# Reading a nanobody interface, side chain by side chain

Let's begin with a phenylalanine that sits on a helix and offers its ring to an approaching partner. It belongs to our target, the UPF0738 protein AZI98_06620 from Bacillaceae.

Here is the target: MKKRIKVLAVSKTEGKLLLETEHVHDAGNLAAKGQMLVDSDQFSFIYILDNGEDFFYIDLSSDIWPHLKEAKNEELPVYAKVGEKEILLTQFHEELEFLLENIKGNANYGEEMEKMVESVFY

And our starting nanobody: EVQLVESGGGLVQPGRSLTLSCAASGFTISYLVMGWYRQAPGKQRELVAAILGGDINYADSVKGRFTISRDNAKNSIYLQMNSLRPEDTALYYCARLLGLFKSGTASYWGQGTQVTVSS

Folding the sequences together gives this model.
């Protein structure tokens, strides 16, 4: 997966969850795609961004999942700070819920992934 | 409406080649995980190959013989199958995967295209 972006810090400010990301070269004008994937080998969810030329993948590793659950329960919009720009991650809660339902009871994601998702989100 | 349409299957002799195609409509595949599955008679459906951007994964049984590729302009994926063997006989499906390179995470399926390898 090319252009995978780590989340370095998470904060809750002024009614939103903010994901601060590592520096990204040639990011350009990033837009949220409103779609997510599961990386069960690295225990992460992936949110997709697009700058018109390339795709960028925000890596939502398991260490930040408690923050994602909190934001879901409080219905907070989720933003990613990439460079100096804050990007609203559209459809975030809907996409995350869709993935959680697909993982639940699905051994194809692996037992460890199922257990981690259950322990944090359920 | 979301559709995946496979084509290119047929009857071939062992050692020969085929190219399968899958055209997607109703969504853009360029940033998604796409894959080829196959189901042999009496067997479970198995992931054969998957692609995400430039990252590719193959089942061990087809490595070195099969090549997955994507054409973003045609919103299509392909499976080049070389050195075909009788055990490659199966119904081949195109699918979108929710999990990175994980069998059983497909969310959409095509109808399948039959590949039969026999003398």
């Amino acid at each position: 997966m090319k252009k995978r972006i780590k989340v370095l810090a998470v904060s809750k400010t002024e009614g939103k969850l903010l994901l601060e990301t590592e520096h990204v070269h040639d990011a350009g004008n990033l837009a949220a795609k409103g779609q997510m994937l599961v990386d069960s080998d690295q225990f992460s969810f992936i949110y997709i961004l697009d700058n018109g030329e390339d795709f960028f993948y925000i890596d939502l590793s398991s260490d930040i999942w408690p923050h994602l659950k909190e934001a879901k329960n409080e219905e907070l919009p989720v933003y990613a700070k990439v460079g100096e720009k804050e990007i609203l991650l559209t459809q975030f809660h809907e996409e995350l819920e869709f993935l959680l339902e697909n993982i639940k009871g699905n051994a194809n994601y692996g037992e460890e992934m199922e257990k981690m998702v259950e322990s944090v989100f359920y | 409406e979301v559709q995946l349409v496979e084509s290119g299957g047929g009857l071939v002799q062992p050692g020969r080649s085929l190219t399968l195609s899958c055209a997607a409509s109703g969504f853009t595949i360029s940033y998604l995980v796409m894959g080829w599955y196959r189901q042999a008679p009496g067997k479970q459906r198995e992931l054969v190959a998957a692609i995400l951007g430039g990252d590719i994964n193959y089942a061990d049984s087809v490595k070195g013989r099969f090549t997955i590729s994507r054409d973003n302009a045609k919103n299509s994926i392909y499976l080049q199958m070389n050195s075909l063997r009788p055990e490659d006989t199966a119904l081949y499906y195109c699918a979108r995967l929710l999990g990175l390179f994980k069998s059983g995470t497909a969310s959409y399926w095509g109808q399948g295209t039959q590949v039969t390898v026999s003398s």

Every structure and binding effect here is computed, and only experiments could confirm them. Numbering runs sequentially along each chain, without an antibody scheme. Mutations are always in the binder, and each mutant faces the baseline, the best design so far.

## S30E

Binder Ser30, in CDR1, grazes target Phe55. Swap in S30E and we get a much stronger predicted binder, our new baseline. Glu30 lies near the like-charged target Asp50, which hardly explains a gain. The benefit may be indirect: although the binder loses hydrogen bonds elsewhere, its Tyr31 now hydrogen-bonds to that aspartate, and its Leu52 meets target Phe55.

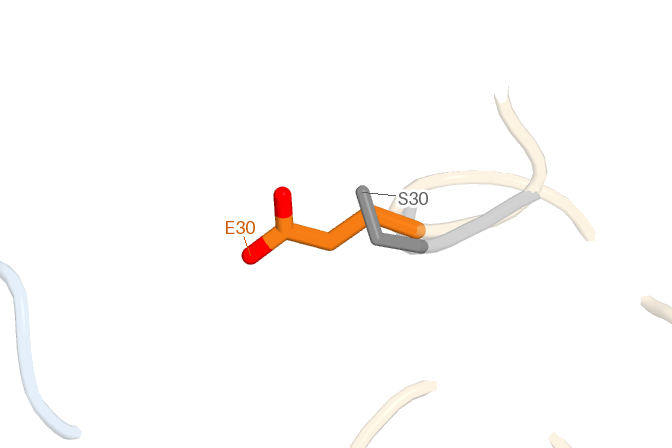
S30E, with the old binder overlaid on the new pose: old side chain gray, new orange, and target residues, blue in other close-ups, too distant to draw. Dashes in these pictures mark polar contacts in a single prediction; some don't hold up in repeat predictions, and the text doesn't count them.

## R96H/S103N

In CDR3, Arg96 brushes target Gln35 and Phe98, while binder Ser103 brushes target Ser40 and Asn108. R96H/S103N keeps predicted affinity about at baseline and is not retained. His96 finds no steady partner and Asn103 only skims target Asn108, so little seems to be at stake.

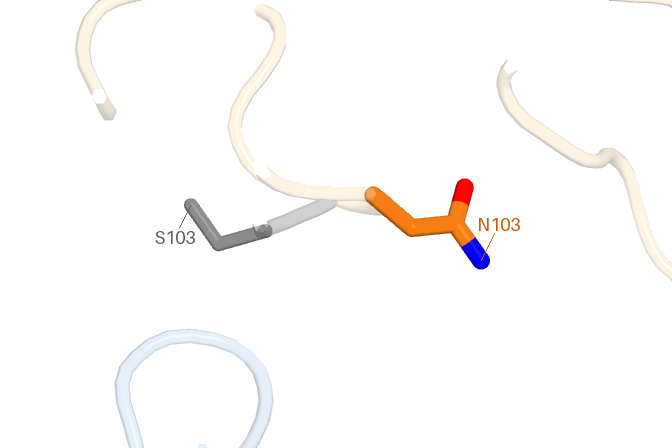
S103N, with the old binder overlaid on the new pose and no target residue near enough to draw.

## Y31R/S107N

Binder Tyr31 rests against target Lys33, Gln35, Ile48, Asp50 and Phe55; Ser107, in CDR3, has no steady contact. As a result of Y31R/S107N, predicted affinity decreases sharply. No reliable pose emerges. Losing the tyrosine is the likelier cause, but the pair cannot establish that.

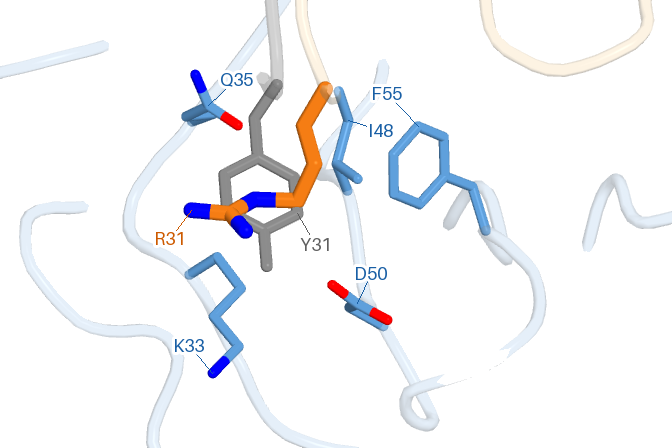
Y31R with target Lys33, Gln35, Ile48, Asp50 and Phe55.

## L52I/T105G

Leu52, in CDR2, lies against target Phe55 and Tyr57, and Thr105, in CDR3, against target Tyr109. We alter the binder by L52I/T105G, and its modelled grip loosens greatly. Ile52 keeps only the phenylalanine contact, and Gly105 scarcely reaches the target. Lost packing probably outweighs a new salt bridge from binder Arg96 to target Glu95.

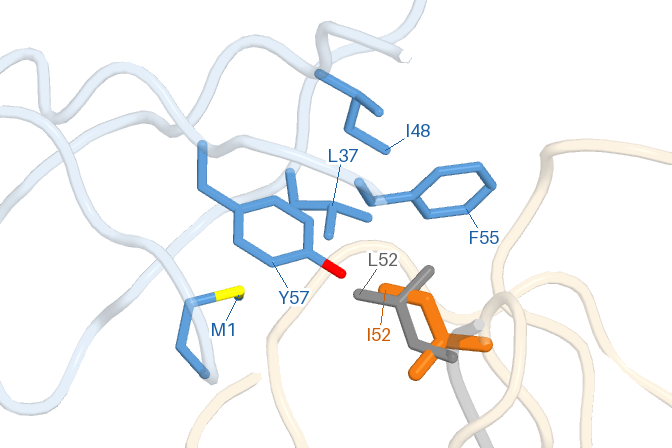
L52I with target Met1, Leu37, Ile48, Phe55 and Tyr57.

## L98F

Binder Leu98, in CDR3, nestles against the target's helical Phe98, Leu99 and Asn102, and makes a backbone hydrogen bond with target Val38. The L98F mutant's affinity is estimated to be far below baseline. Its placement is uncertain, but a rigid ring may not fit this space.

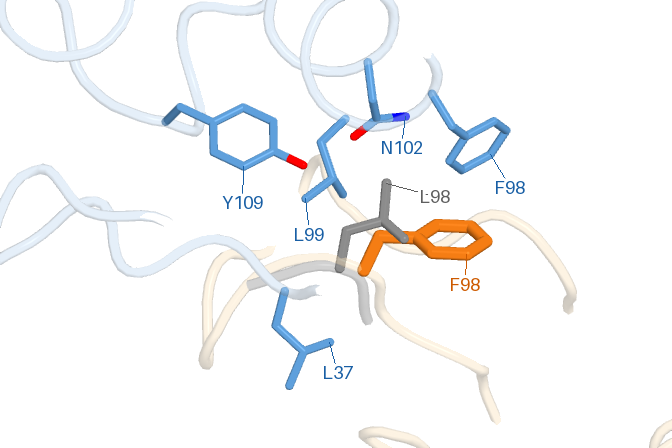
L98F with target Leu37, Phe98, Leu99, Asn102 and Tyr109.

## G99W

Next door, binder Gly99 just reaches target Val38. Swap in G99W and the predicted binding ends up weaker. Tryptophan covers target Met1, Leu37, Val38, Asp39 and Ile46, but binder Leu100 loses packing and its backbone bond to target Val38. The newcomer apparently displaces its neighbor.

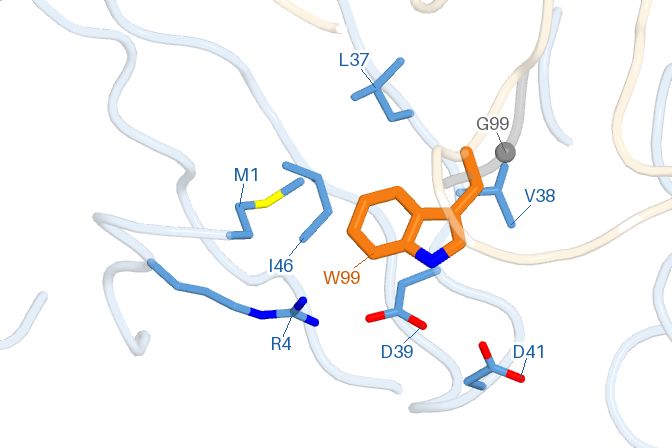
G99W with target Met1, Arg4, Leu37, Val38, Asp39, Asp41 and Ile46.

## S107L

Binder Ser107 has no lasting partner on the target. Against the baseline, S107L raises predicted affinity, and we carry it forward. Leucine reaches target Phe98, plausibly burying more of that nonpolar ring than a small, polar serine can.

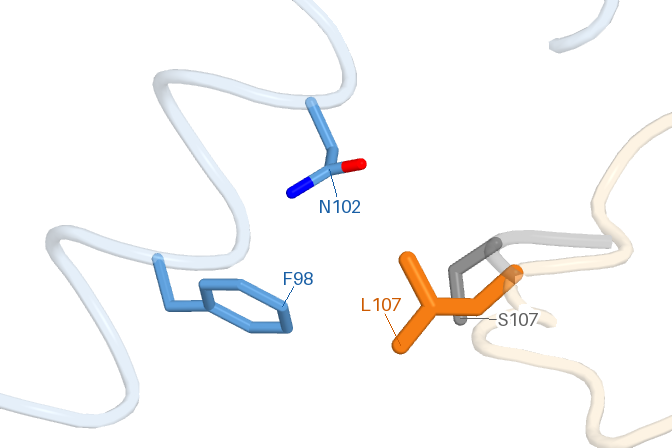
S107L with target Phe98 and Asn102.

## V33W/L52V

Val33, in CDR1, touches target Leu37, and binder Leu52 touches target Phe55 and Tyr57. With V33W/L52V, computed affinity decreases steeply. Without a dependable pose, we can only suspect crowding by tryptophan, lost reach with valine, or both.

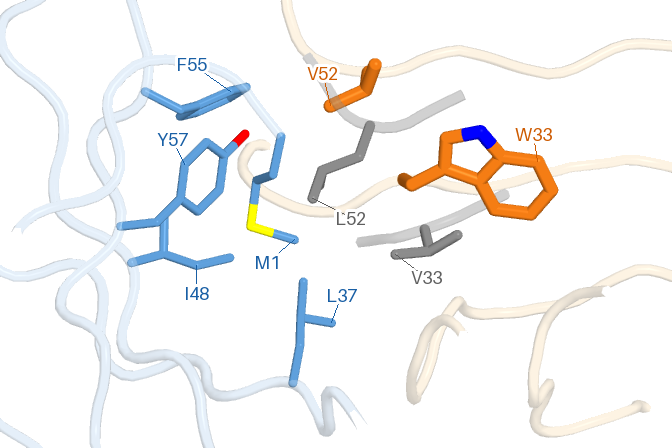
V33W/L52V with target Met1, Leu37, Ile48, Phe55 and Tyr57.

## Y31K/K102L

Binder Tyr31 hydrogen-bonds to target Asp50, while Lys102, in CDR3, forms a salt bridge with target Asp41. Alter both with Y31K/K102L, and the predicted grip loosens greatly. The geometry is unresolved. Leucine cannot make that bridge and lysine has no ring, so either mutation could contribute.

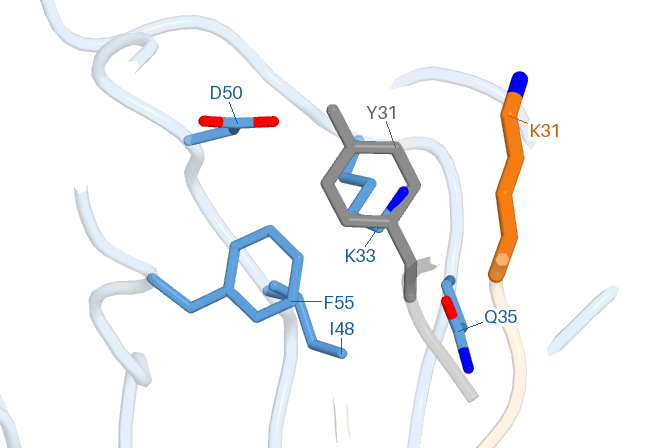
Y31K with target Lys33, Gln35, Ile48, Asp50 and Phe55.

## L98K

Back to binder Leu98, against target Phe98, Leu99 and Asn102. The L98K mutant's affinity is estimated to be much lower than the baseline's. Lysine gains a salt bridge to target Glu95 and hydrogen bonds to target Gln35 and Met36. Yet it leaves target Asn102, and binder Tyr31 and Leu32 lose packing. The polar bonds seemingly cannot repay those losses and the cost of partly burying a charge.

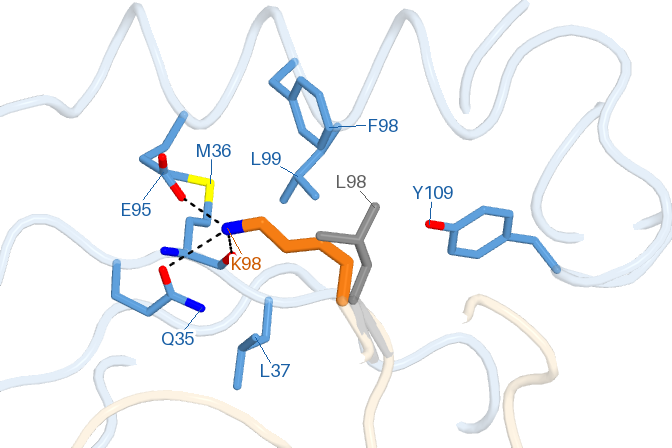
L98K with target Gln35, Met36, Leu37, Glu95, Phe98, Leu99 and Tyr109.

## L98F/G99S

Binder Leu98 contacts the target helix, and binder Gly99 grazes target Val38. Swap in L98F/G99S and we expect a far weaker binder. Serine bonds to the backbone of target Val38, but the new phenylalanine misses target Leu99. L98F alone fares similarly, so it may account for the drop.

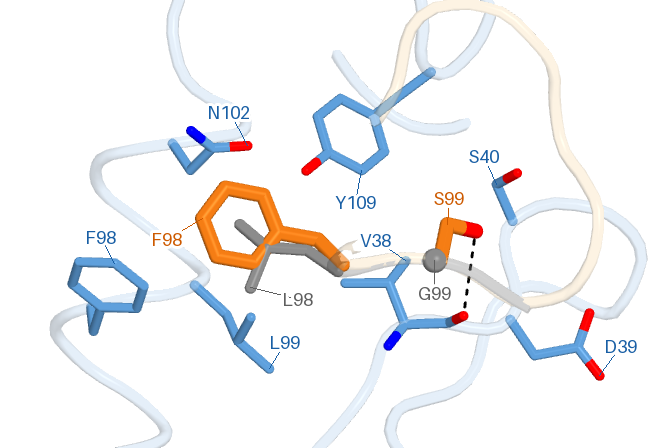
L98F/G99S with target Val38, Asp39, Ser40, Phe98, Leu99, Asn102 and Tyr109.

## L98R

Binder Leu98 meets target Phe98, Leu99 and Asn102. Relative to baseline, L98R greatly lowers predicted affinity. Like lysine, arginine bridges to target Glu95 and leaves target Asn102, while CDR1 loses packing on target Gln35 and Ile48. A long, charged side chain appears to unsettle the neighboring loop.

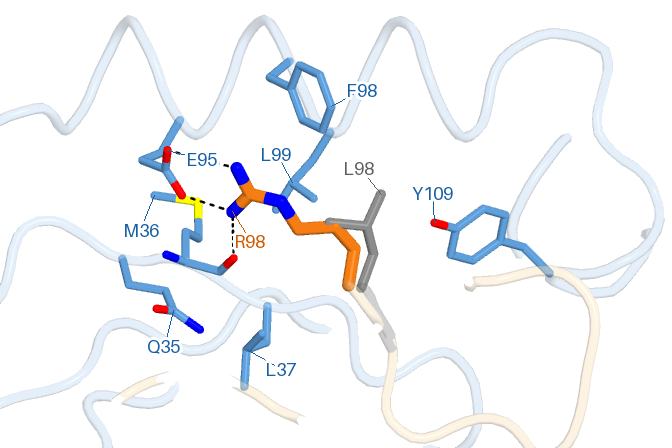
L98R with target Gln35, Met36, Leu37, Glu95, Phe98, Leu99 and Tyr109.

## Y31Q

Binder Tyr31 lies across target Ile48 and Phe55 and bonds to target Asp50. As a result of Y31Q, computed affinity decreases sharply. No trustworthy pose is available; glutamine can hydrogen-bond, but presumably cannot replace the ring's packing.

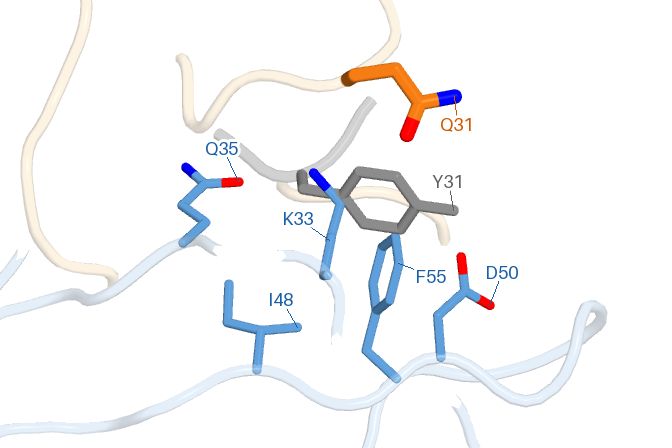
Y31Q with target Lys33, Gln35, Ile48, Asp50 and Phe55.

## L32T/N57Y

Leu32, in CDR1, leans on target Gln35; Asn57, in CDR2, has no steady contact. We alter the binder by L32T/N57Y, and its modelled grip tightens, so both join the baseline. Thr32 only brushes that glutamine, the new tyrosine finds no lasting partner, and binder Gly104 loses a hydrogen bond. Binder Leu100 does gain target Ile46, but the contacts don't clearly explain the improvement or credit either mutation.

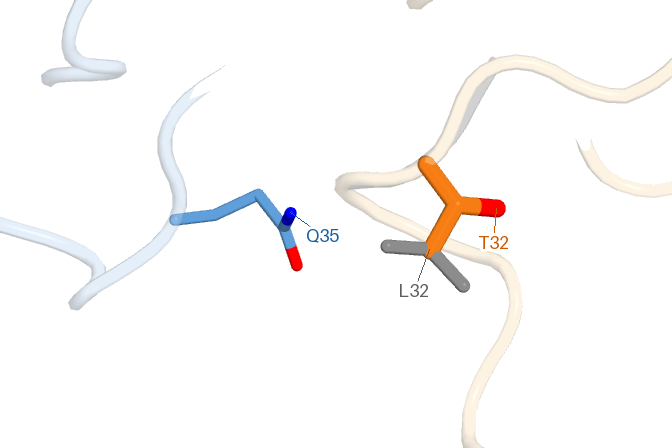
L32T with target Gln35.

## G99M

Binder Gly99 lightly touches target Val38. The G99M mutant's affinity is estimated to be below baseline. Methionine settles against target Val38 and Tyr109, while binder Thr105 shifts from that tyrosine to target Asn108. Again, added bulk seems to cost a neighbor its place.

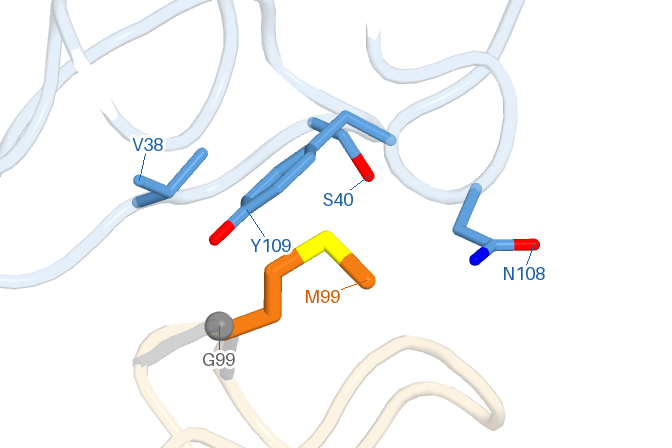
G99M with target Val38, Ser40, Asn108 and Tyr109.

## Y31D

Binder Tyr31 touches both the target's positive Lys33 and its negative Asp50. Swap in Y31D and predicted binding ends up far weaker. Aspartate forms a salt bridge with the lysine, but sits near target Asp50 and misses target Ile48. Binder Leu52 and Leu100 also lose target Leu37. Repulsion and lost packing probably dominate.

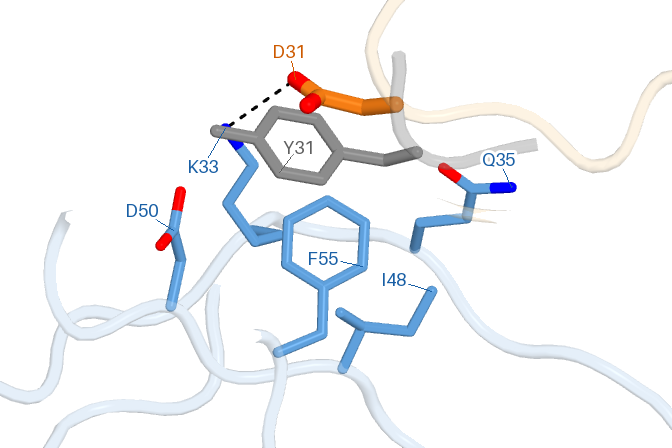
Y31D with target Lys33, Gln35, Ile48, Asp50 and Phe55.

## Y31W

Binder Tyr31 spans target Lys33, Gln35, Ile48, Asp50 and Phe55. Against the baseline, Y31W lowers predicted affinity by a wide margin. Tryptophan keeps only target Lys33 and Phe55, without the hydrogen bond, and binder Leu52 and Leu100 again lose target Leu37. The site seems to need tyrosine's particular shape and hydroxyl.

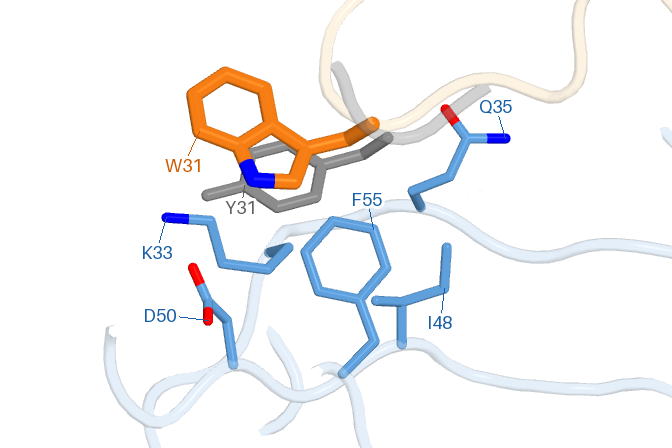
Y31W with target Lys33, Gln35, Ile48, Asp50 and Phe55.

## What this target wants

The best design carries S30E/L32T/N57Y/S107L. Its interface is confidently modelled, and it is predicted to bind far better than the start.

Its sequence: EVQLVESGGGLVQPGRSLTLSCAASGFTIEYTVMGWYRQAPGKQRELVAAILGGDIYYADSVKGRFTISRDNAKNSIYLQMNSLRPEDTALYYCARLLGLFKSGTALYWGQGTQVTVSS

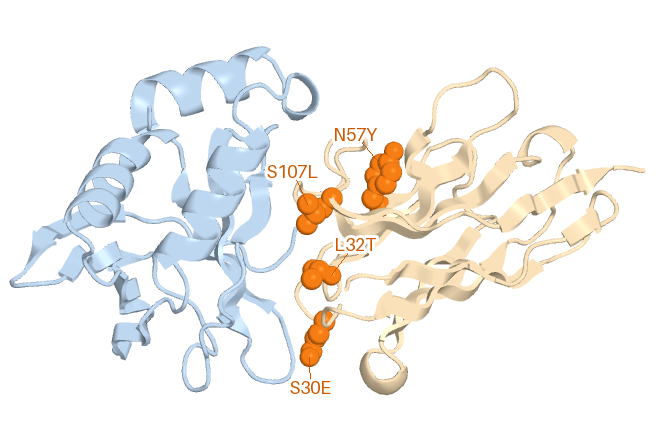
The final complex, target pale blue and binder pale orange, with side chains that differ from the start as orange spheres.

The predictions favor two binder anchors: tyrosine at 31, packing broadly while bonding to target Asp50, and leucine at 98, against the helix. They favor glycine at 99, between leucines whose backbones bond to target Val38, and another leucine at 107 to reach target Phe98.

They also favor binder Glu30 and the Thr32/Tyr57 pair, for less evident reasons. Binder Val33, Leu52, Lys102 and Thr105 look worth keeping, though each is changed only in a double mutant.

What should we avoid? The predictions argue against replacing binder Tyr31, putting a ring or positive charge at 98, or adding bulk at 99. On this surface, a new contact tends not to pay when it disturbs the packing already there.